Stepwise mutation of a minibinder against a Bdellovibrio protein

The target was a TIGR02147 family protein, or possibly one domain of it, from an unclassified Bdellovibrio.

Target sequence: MRQPDIFEFLNVHHFLQQMYAYRKFAEKNFSYQMWAEEMGIKDRSYLRQVVMGKRGVNAEMIERFLLNMKLNELEQQYFHILNEYSTTTTNELRDELGKKLIGLIKQKETL

Starting binder sequence: QPPLPVSVFAFMEALMELASGRAPSVALYQFKRQARRLEATAEGRRIRRALGVDESDDAATVRRKFRAFLRTPEGRRAFEEYLRQRRQ

Co-folded model of the target and the binder:
Amino acid sequence: MRQPDIFEFLNVHHFLQQMYAYRKFAEKNFSYQMWAEEMGIKDRSYLRQVVMGKRGVNAEMIERFLLNMKLNELEQQYFHILNEYSTTTTNELRDELGKKLIGLIKQKETL
Amino acid sequence: QPPLPVSVFAFMEALMELASGRAPSVALYQFKRQARRLEATAEGRRIRRALGVDESDDAATVRRKFRAFLRTPEGRRAFEEYLRQRRQ
């Protein structure tokens, strides 16, 4: 199993779930407790709820995930847009955000 | 039990988003992008054949093909594995 590439995802929670699965596969004893400790989060159940999509990814959690996963600048931009895309309820805004995701994918693929 | 190849997983993500009808531009873009990558693995080649991938298809045609695909044993297996992997 290879590390997930965020540009393959259309849902931020699906990306986070695959990141957890990857670390579980790659690291003996990886757990939500260990991930929460890395991120400075006291409540591992809160982290699990965010990853599983039962809670949104708020601004503080965005910062903690970006720092923990060491995403590069383009990946960070994609994460921000993907998070908005994942939470929007209007089709017009979702389609606008989708076009921004396409732009970032195209930038990634010219590198 | 092994996880789906990344290209197959991403392809299923695009199909599911396309089927929702909510944001067809990015879903169709990802569908075409991931469809080109399906040839890299034996699983991807099987799925490409079973769905009848045609990169010139519009969203409505892709949705029809996806529904037909899910009625095949190959389609049901791929979809079930995608859902299992997504929930991990």

All structures and binding effects described here were predicted, not measured.

Step 1 changed binder E to L at position 13 and Q to S at position 30. E13 had hydrogen-bonded to target H14, while Q30 had bonded to the target F7 backbone and touched target L10 and I105. The design ranked far worse than the starting baseline. The new residues kept only packing contacts, and neighboring bonds to target E8 disappeared, suggesting that the polar contacts mattered.

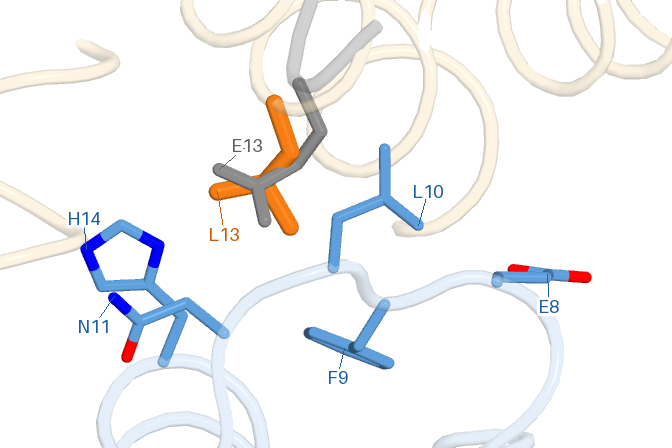
E to L at position 13 near target H14, with the old side chain gray, the new one orange and target residues blue. Here and below, any dashes link polar atoms that lie close in one sampled model; the text counts only contacts that most of the models share.

Step 2 changed V to L at position 6, which had grazed target E8, and E to D at position 13, opposite target H14. The ranking was about the same, so the baseline stayed. L6 packed against target P4 and F9, and the shorter acid still bonded to H14.

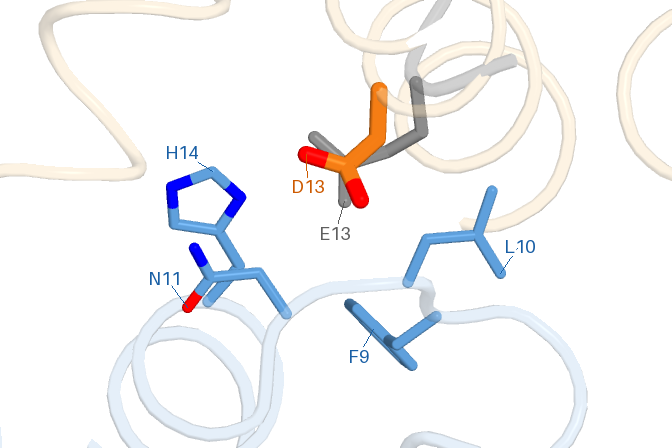
E to D at position 13 near target H14.

Step 3 combined Q to R at position 30, Q to K at position 34 and E to A at position 43. The glutamines had bonded to target F7 and E8, respectively; E43 had no stable contact. This variant ranked far worse. It could not be placed reliably on the target, leaving the cause unresolved.

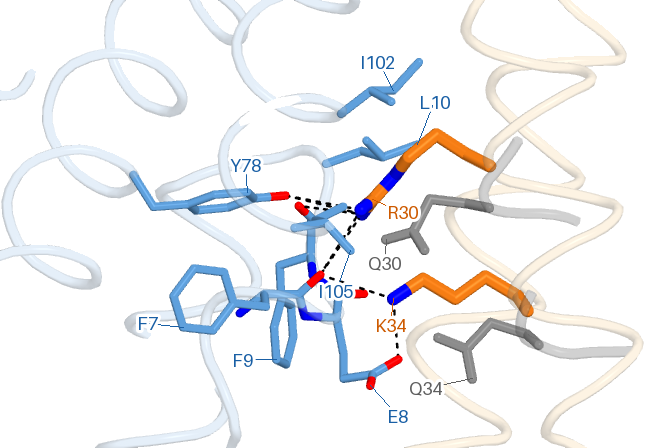
Q to R at position 30 and Q to K at position 34 near target F7 and E8.

Step 4 introduced P to I at position 24 and S to Q at position 25. P24 had brushed target D95, and S25 had hydrogen-bonded to it. The pair ranked far worse, again with an uncertain binding arrangement. Proline and serine often suit the start of a helix, so the binder's second helix may have been disturbed.

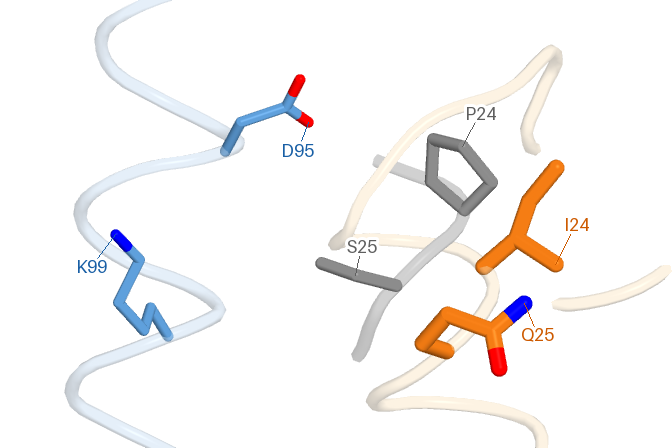
P to I at position 24 and S to Q at position 25 near target D95 and K99.

Step 5 replaced Q with I at position 30, the partner of the target F7 backbone, and R with Q at position 87, which had skimmed target Q17 and M52. The result ranked worse. I30 packed only against target L10, while position 87 remained marginal, making the lost hydrogen bond a plausible cause.

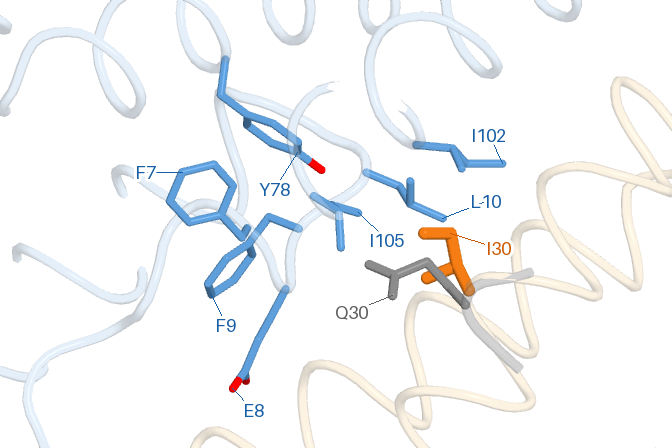
Q to I at position 30 near target F7 and L10.

Step 6 changed Q to L at position 30 and R to I at position 33. Both original residues had bonded to the target F7 backbone, and R33 had formed salt bridges with target E8 and E109. The design ranked far worse. L30 lay against target E8 and L10, and I33 scarcely reached the target. Hydrocarbon side chains probably left this polar patch unsatisfied.

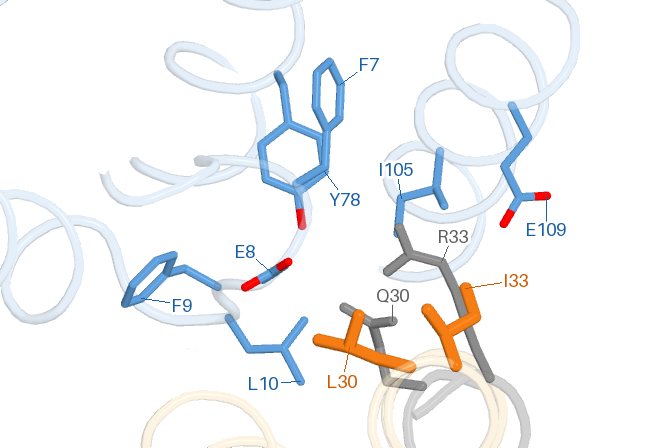
Q to L at position 30 and R to I at position 33 near target F7, E8 and E109.

Step 7 paired R to N at position 37 with Y to L at position 82. R37 had formed salt bridges with target E8 and E109; Y82 had grazed target H14. This ranked worse. N37 only brushed E8 and L82 had no stable contact, consistent with a preference for a long, positive side chain at 37.

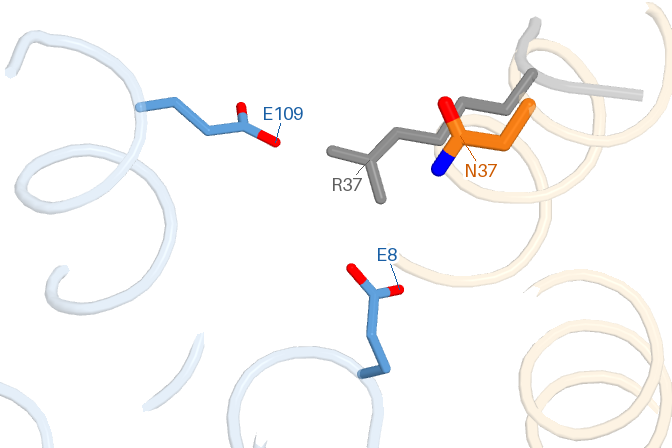
R to N at position 37 near target E8 and E109.

Step 8 changed A to N at position 10 and V to F at position 26. A10 had hardly touched target E8, while V26 had packed against target L10, Y85, G98 and I102. The design ranked better and became the baseline. N10 bonded to the E8 backbone and touched target F9, while F26 kept valine's contacts and reached target L101. The added bond, fuller hydrophobic packing or both may have helped.

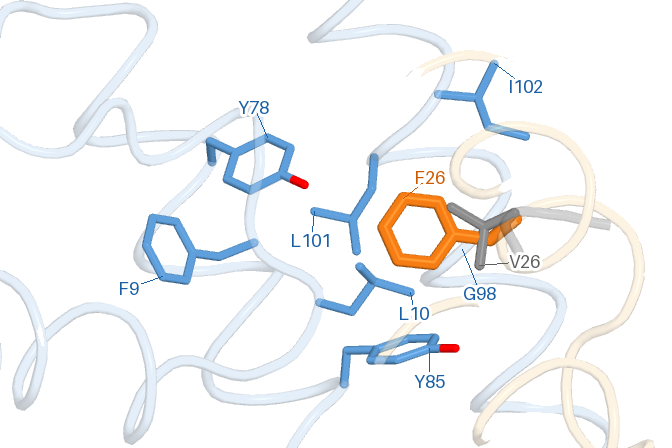
V to F at position 26 near target L10, Y85 and L101.

Step 9 made S to T at position 25, Y to E at position 29 and Q to N at position 30. S25 had been loosely near target D95, Y29 had covered target I102, I105 and K106, and Q30 had bonded to target F7 and Y78. The combination ranked far worse. T25 bonded to D95 and E29 formed a salt bridge with K106, but E29 lost I105 and the shorter N30 lost glutamine's hydrogen bonds. These losses apparently outweighed the gains.

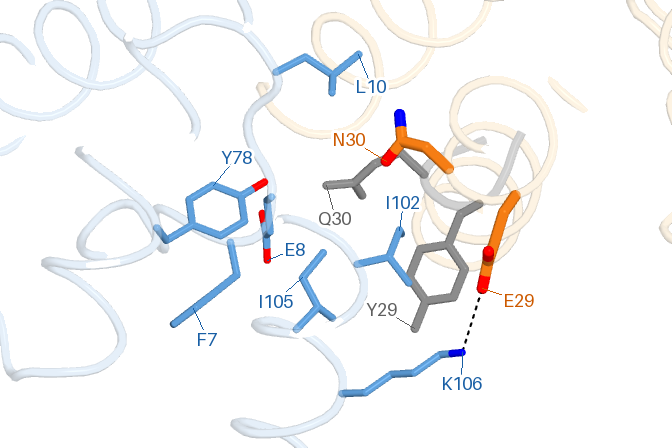
Y to E at position 29 and Q to N at position 30 near target F7, Y78, I105 and K106.

Step 10 changed F to M at position 9, which had rested on target H14, and A to R at position 14, which had grazed target L10. The outcome ranked far worse. R14 formed a salt bridge with target E8, but M9 had no stable contact and binder N10 lost its bond to E8. The bulky arginine may have displaced its neighbor.

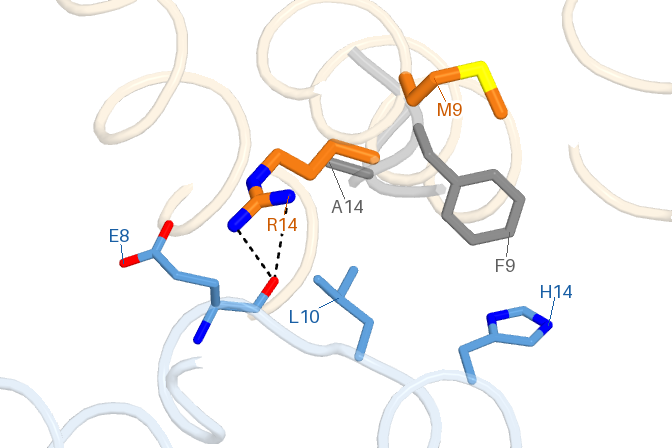
F to M at position 9 and A to R at position 14 near target E8, L10 and H14.

Step 11 combined V to T at position 6, Q to M at position 30 and Q to K at position 34. V6 had touched target Q18, Q30 had bonded to target F7 and Y78, and Q34 to the target E8 backbone. The variant ranked far worse. K34 added a salt bridge to E8, but M30 offered only packing, and binder T6, F9 and N10 lost contacts. The added charge apparently could not compensate.

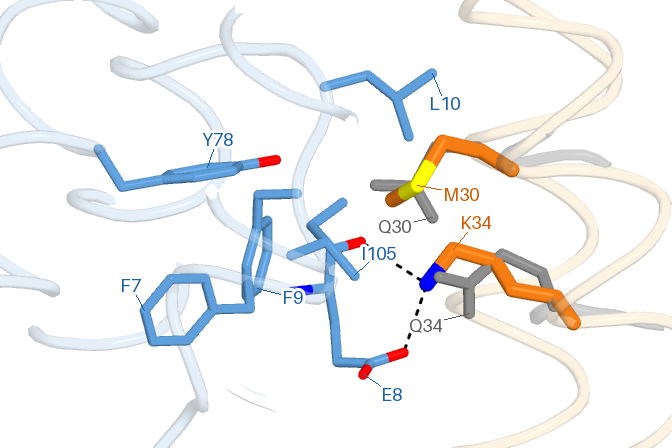
Q to M at position 30 and Q to K at position 34 near target F7, E8 and Y78.

Step 12 changed F to Y at position 26, in the pocket around target L101, and R to K at position 87, which had brushed target M52. The ranking hardly moved, and the baseline remained. K87 had no stable contact. Y26 preserved the packing and bonded to target Y78 and the target F9 backbone, perhaps only offsetting the cost of burying its hydroxyl.

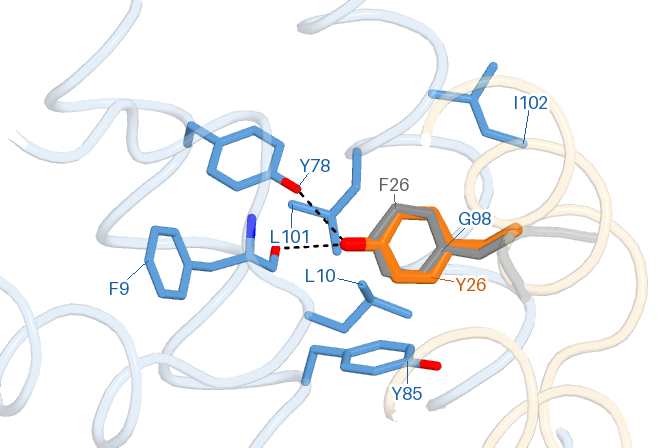
F to Y at position 26 near target F9, Y78 and L101.

Step 13 changed Q to L at position 85 and R to K at position 87, which had only skimmed target Q17 and M52, respectively. The pair ranked worse. L85 had no stable contact and K87 still grazed M52, differences too small to explain the result.

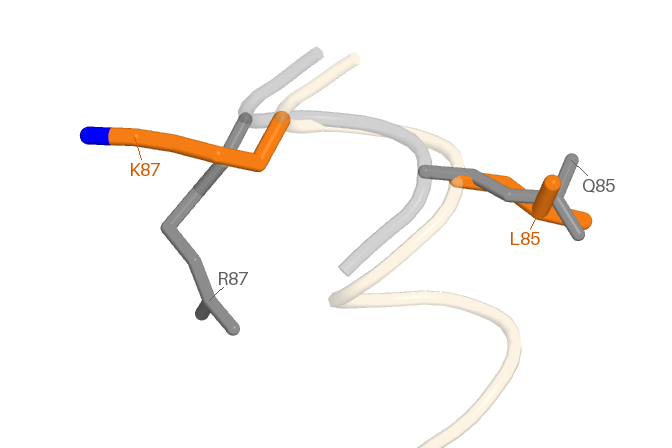
Q to L at position 85 and R to K at position 87, with no target residue close enough to draw.

Step 14 combined V to L at position 6, E to D at position 13 and L to M at position 51. V6 had touched target Q18, E13 had bonded to target H14, and L51 had no stable contact. This design ranked better and became the baseline. L6 added target P4, D13 kept its bond, and binder F9 regained target F9 and Q18; M51 stayed off the interface. Closer packing of the first helix may have helped, but the mutations at 6 and 13 had been neutral in step 2, so M51 or the changed background could have mattered.

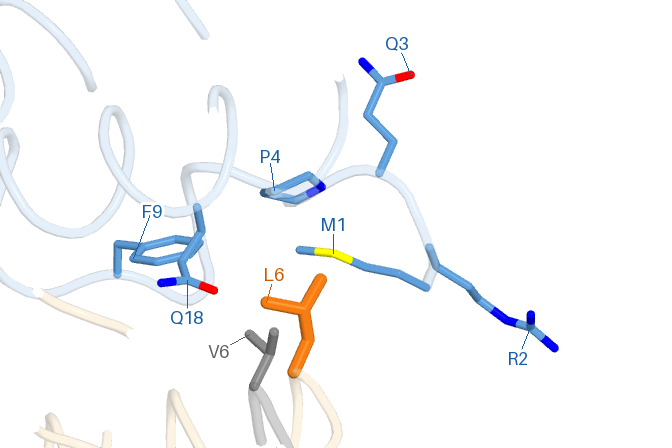
V to L at position 6 near target P4 and Q18.

Step 15 changed S to K at position 25 and Q to R at position 85, previously bonded to target D95 and Q18, respectively. The design ranked level with the baseline and was not kept. K25 lost its bond and approached the like-charged target K99, while R85 engaged Q18 more fully. These effects may have cancelled.

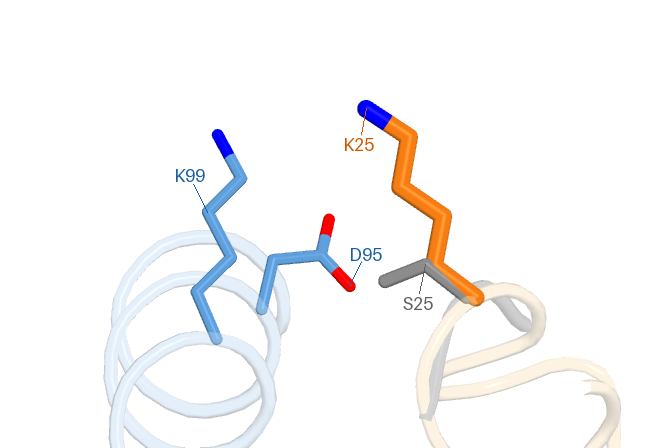
S to K at position 25 near target D95 and K99.

Step 16 made L to V at position 6, N to I at position 10 and F to A at position 26. L6 had touched target P4 and Q18, N10 had bonded to the target E8 backbone, and F26 had occupied the hydrophobic pocket. The design ranked worse. V6 barely reached the target, I10 packed without the bond, and A26 touched only target G98. Each loss could have contributed.

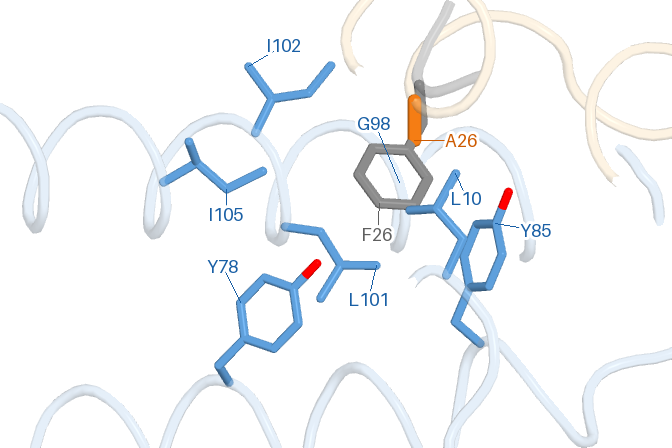
F to A at position 26 near target L10, Y85, G98 and L101.

The best design came from step 14 and retained the mutations of step 8. It ranked far better than the start, with a confidently predicted interface.

Final binder sequence: QPPLPLSVFNFMDALMELASGRAPSFALYQFKRQARRLEATAEGRRIRRAMGVDESDDAATVRRKFRAFLRTPEGRRAFEEYLRQRRQ

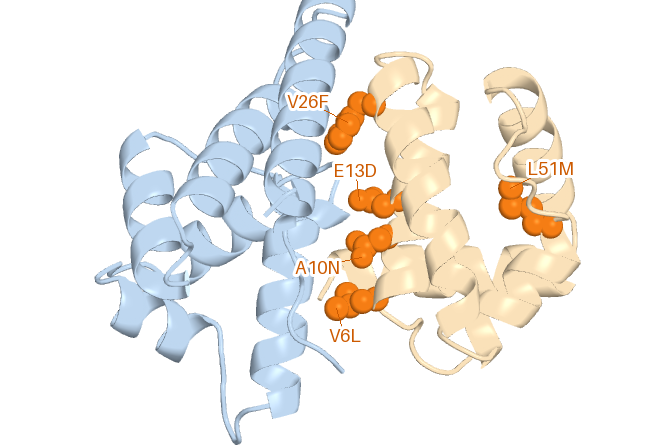
The final complex, with the target pale blue, the binder pale orange and side chains that differ from the start as orange spheres.

Because mutations were always combined, individual preferences remained inferences. The predictions favored an aromatic residue, F or Y, at binder position 26 against target L10, Y85, G98, L101 and I102, with Y29 covering the adjacent hydrophobic surface. They favored Q30 for reaching the target F7 backbone and Y78, and R33 and R37 for the acidic patch at target E8 and E109. On the binder's first helix, they favored hydrophobic L6 and F9, polar N10 against the target E8 backbone, a small residue at 14, and an acid at 13 facing target H14. Binder E17, never varied, paired with target Y85 and R94.

The predictions disfavored combinations that replaced Q30, removed those arginines, shrank position 26 or altered P24 and S25 together. New salt bridges did not rescue designs that gave up existing packing and backbone hydrogen bonds.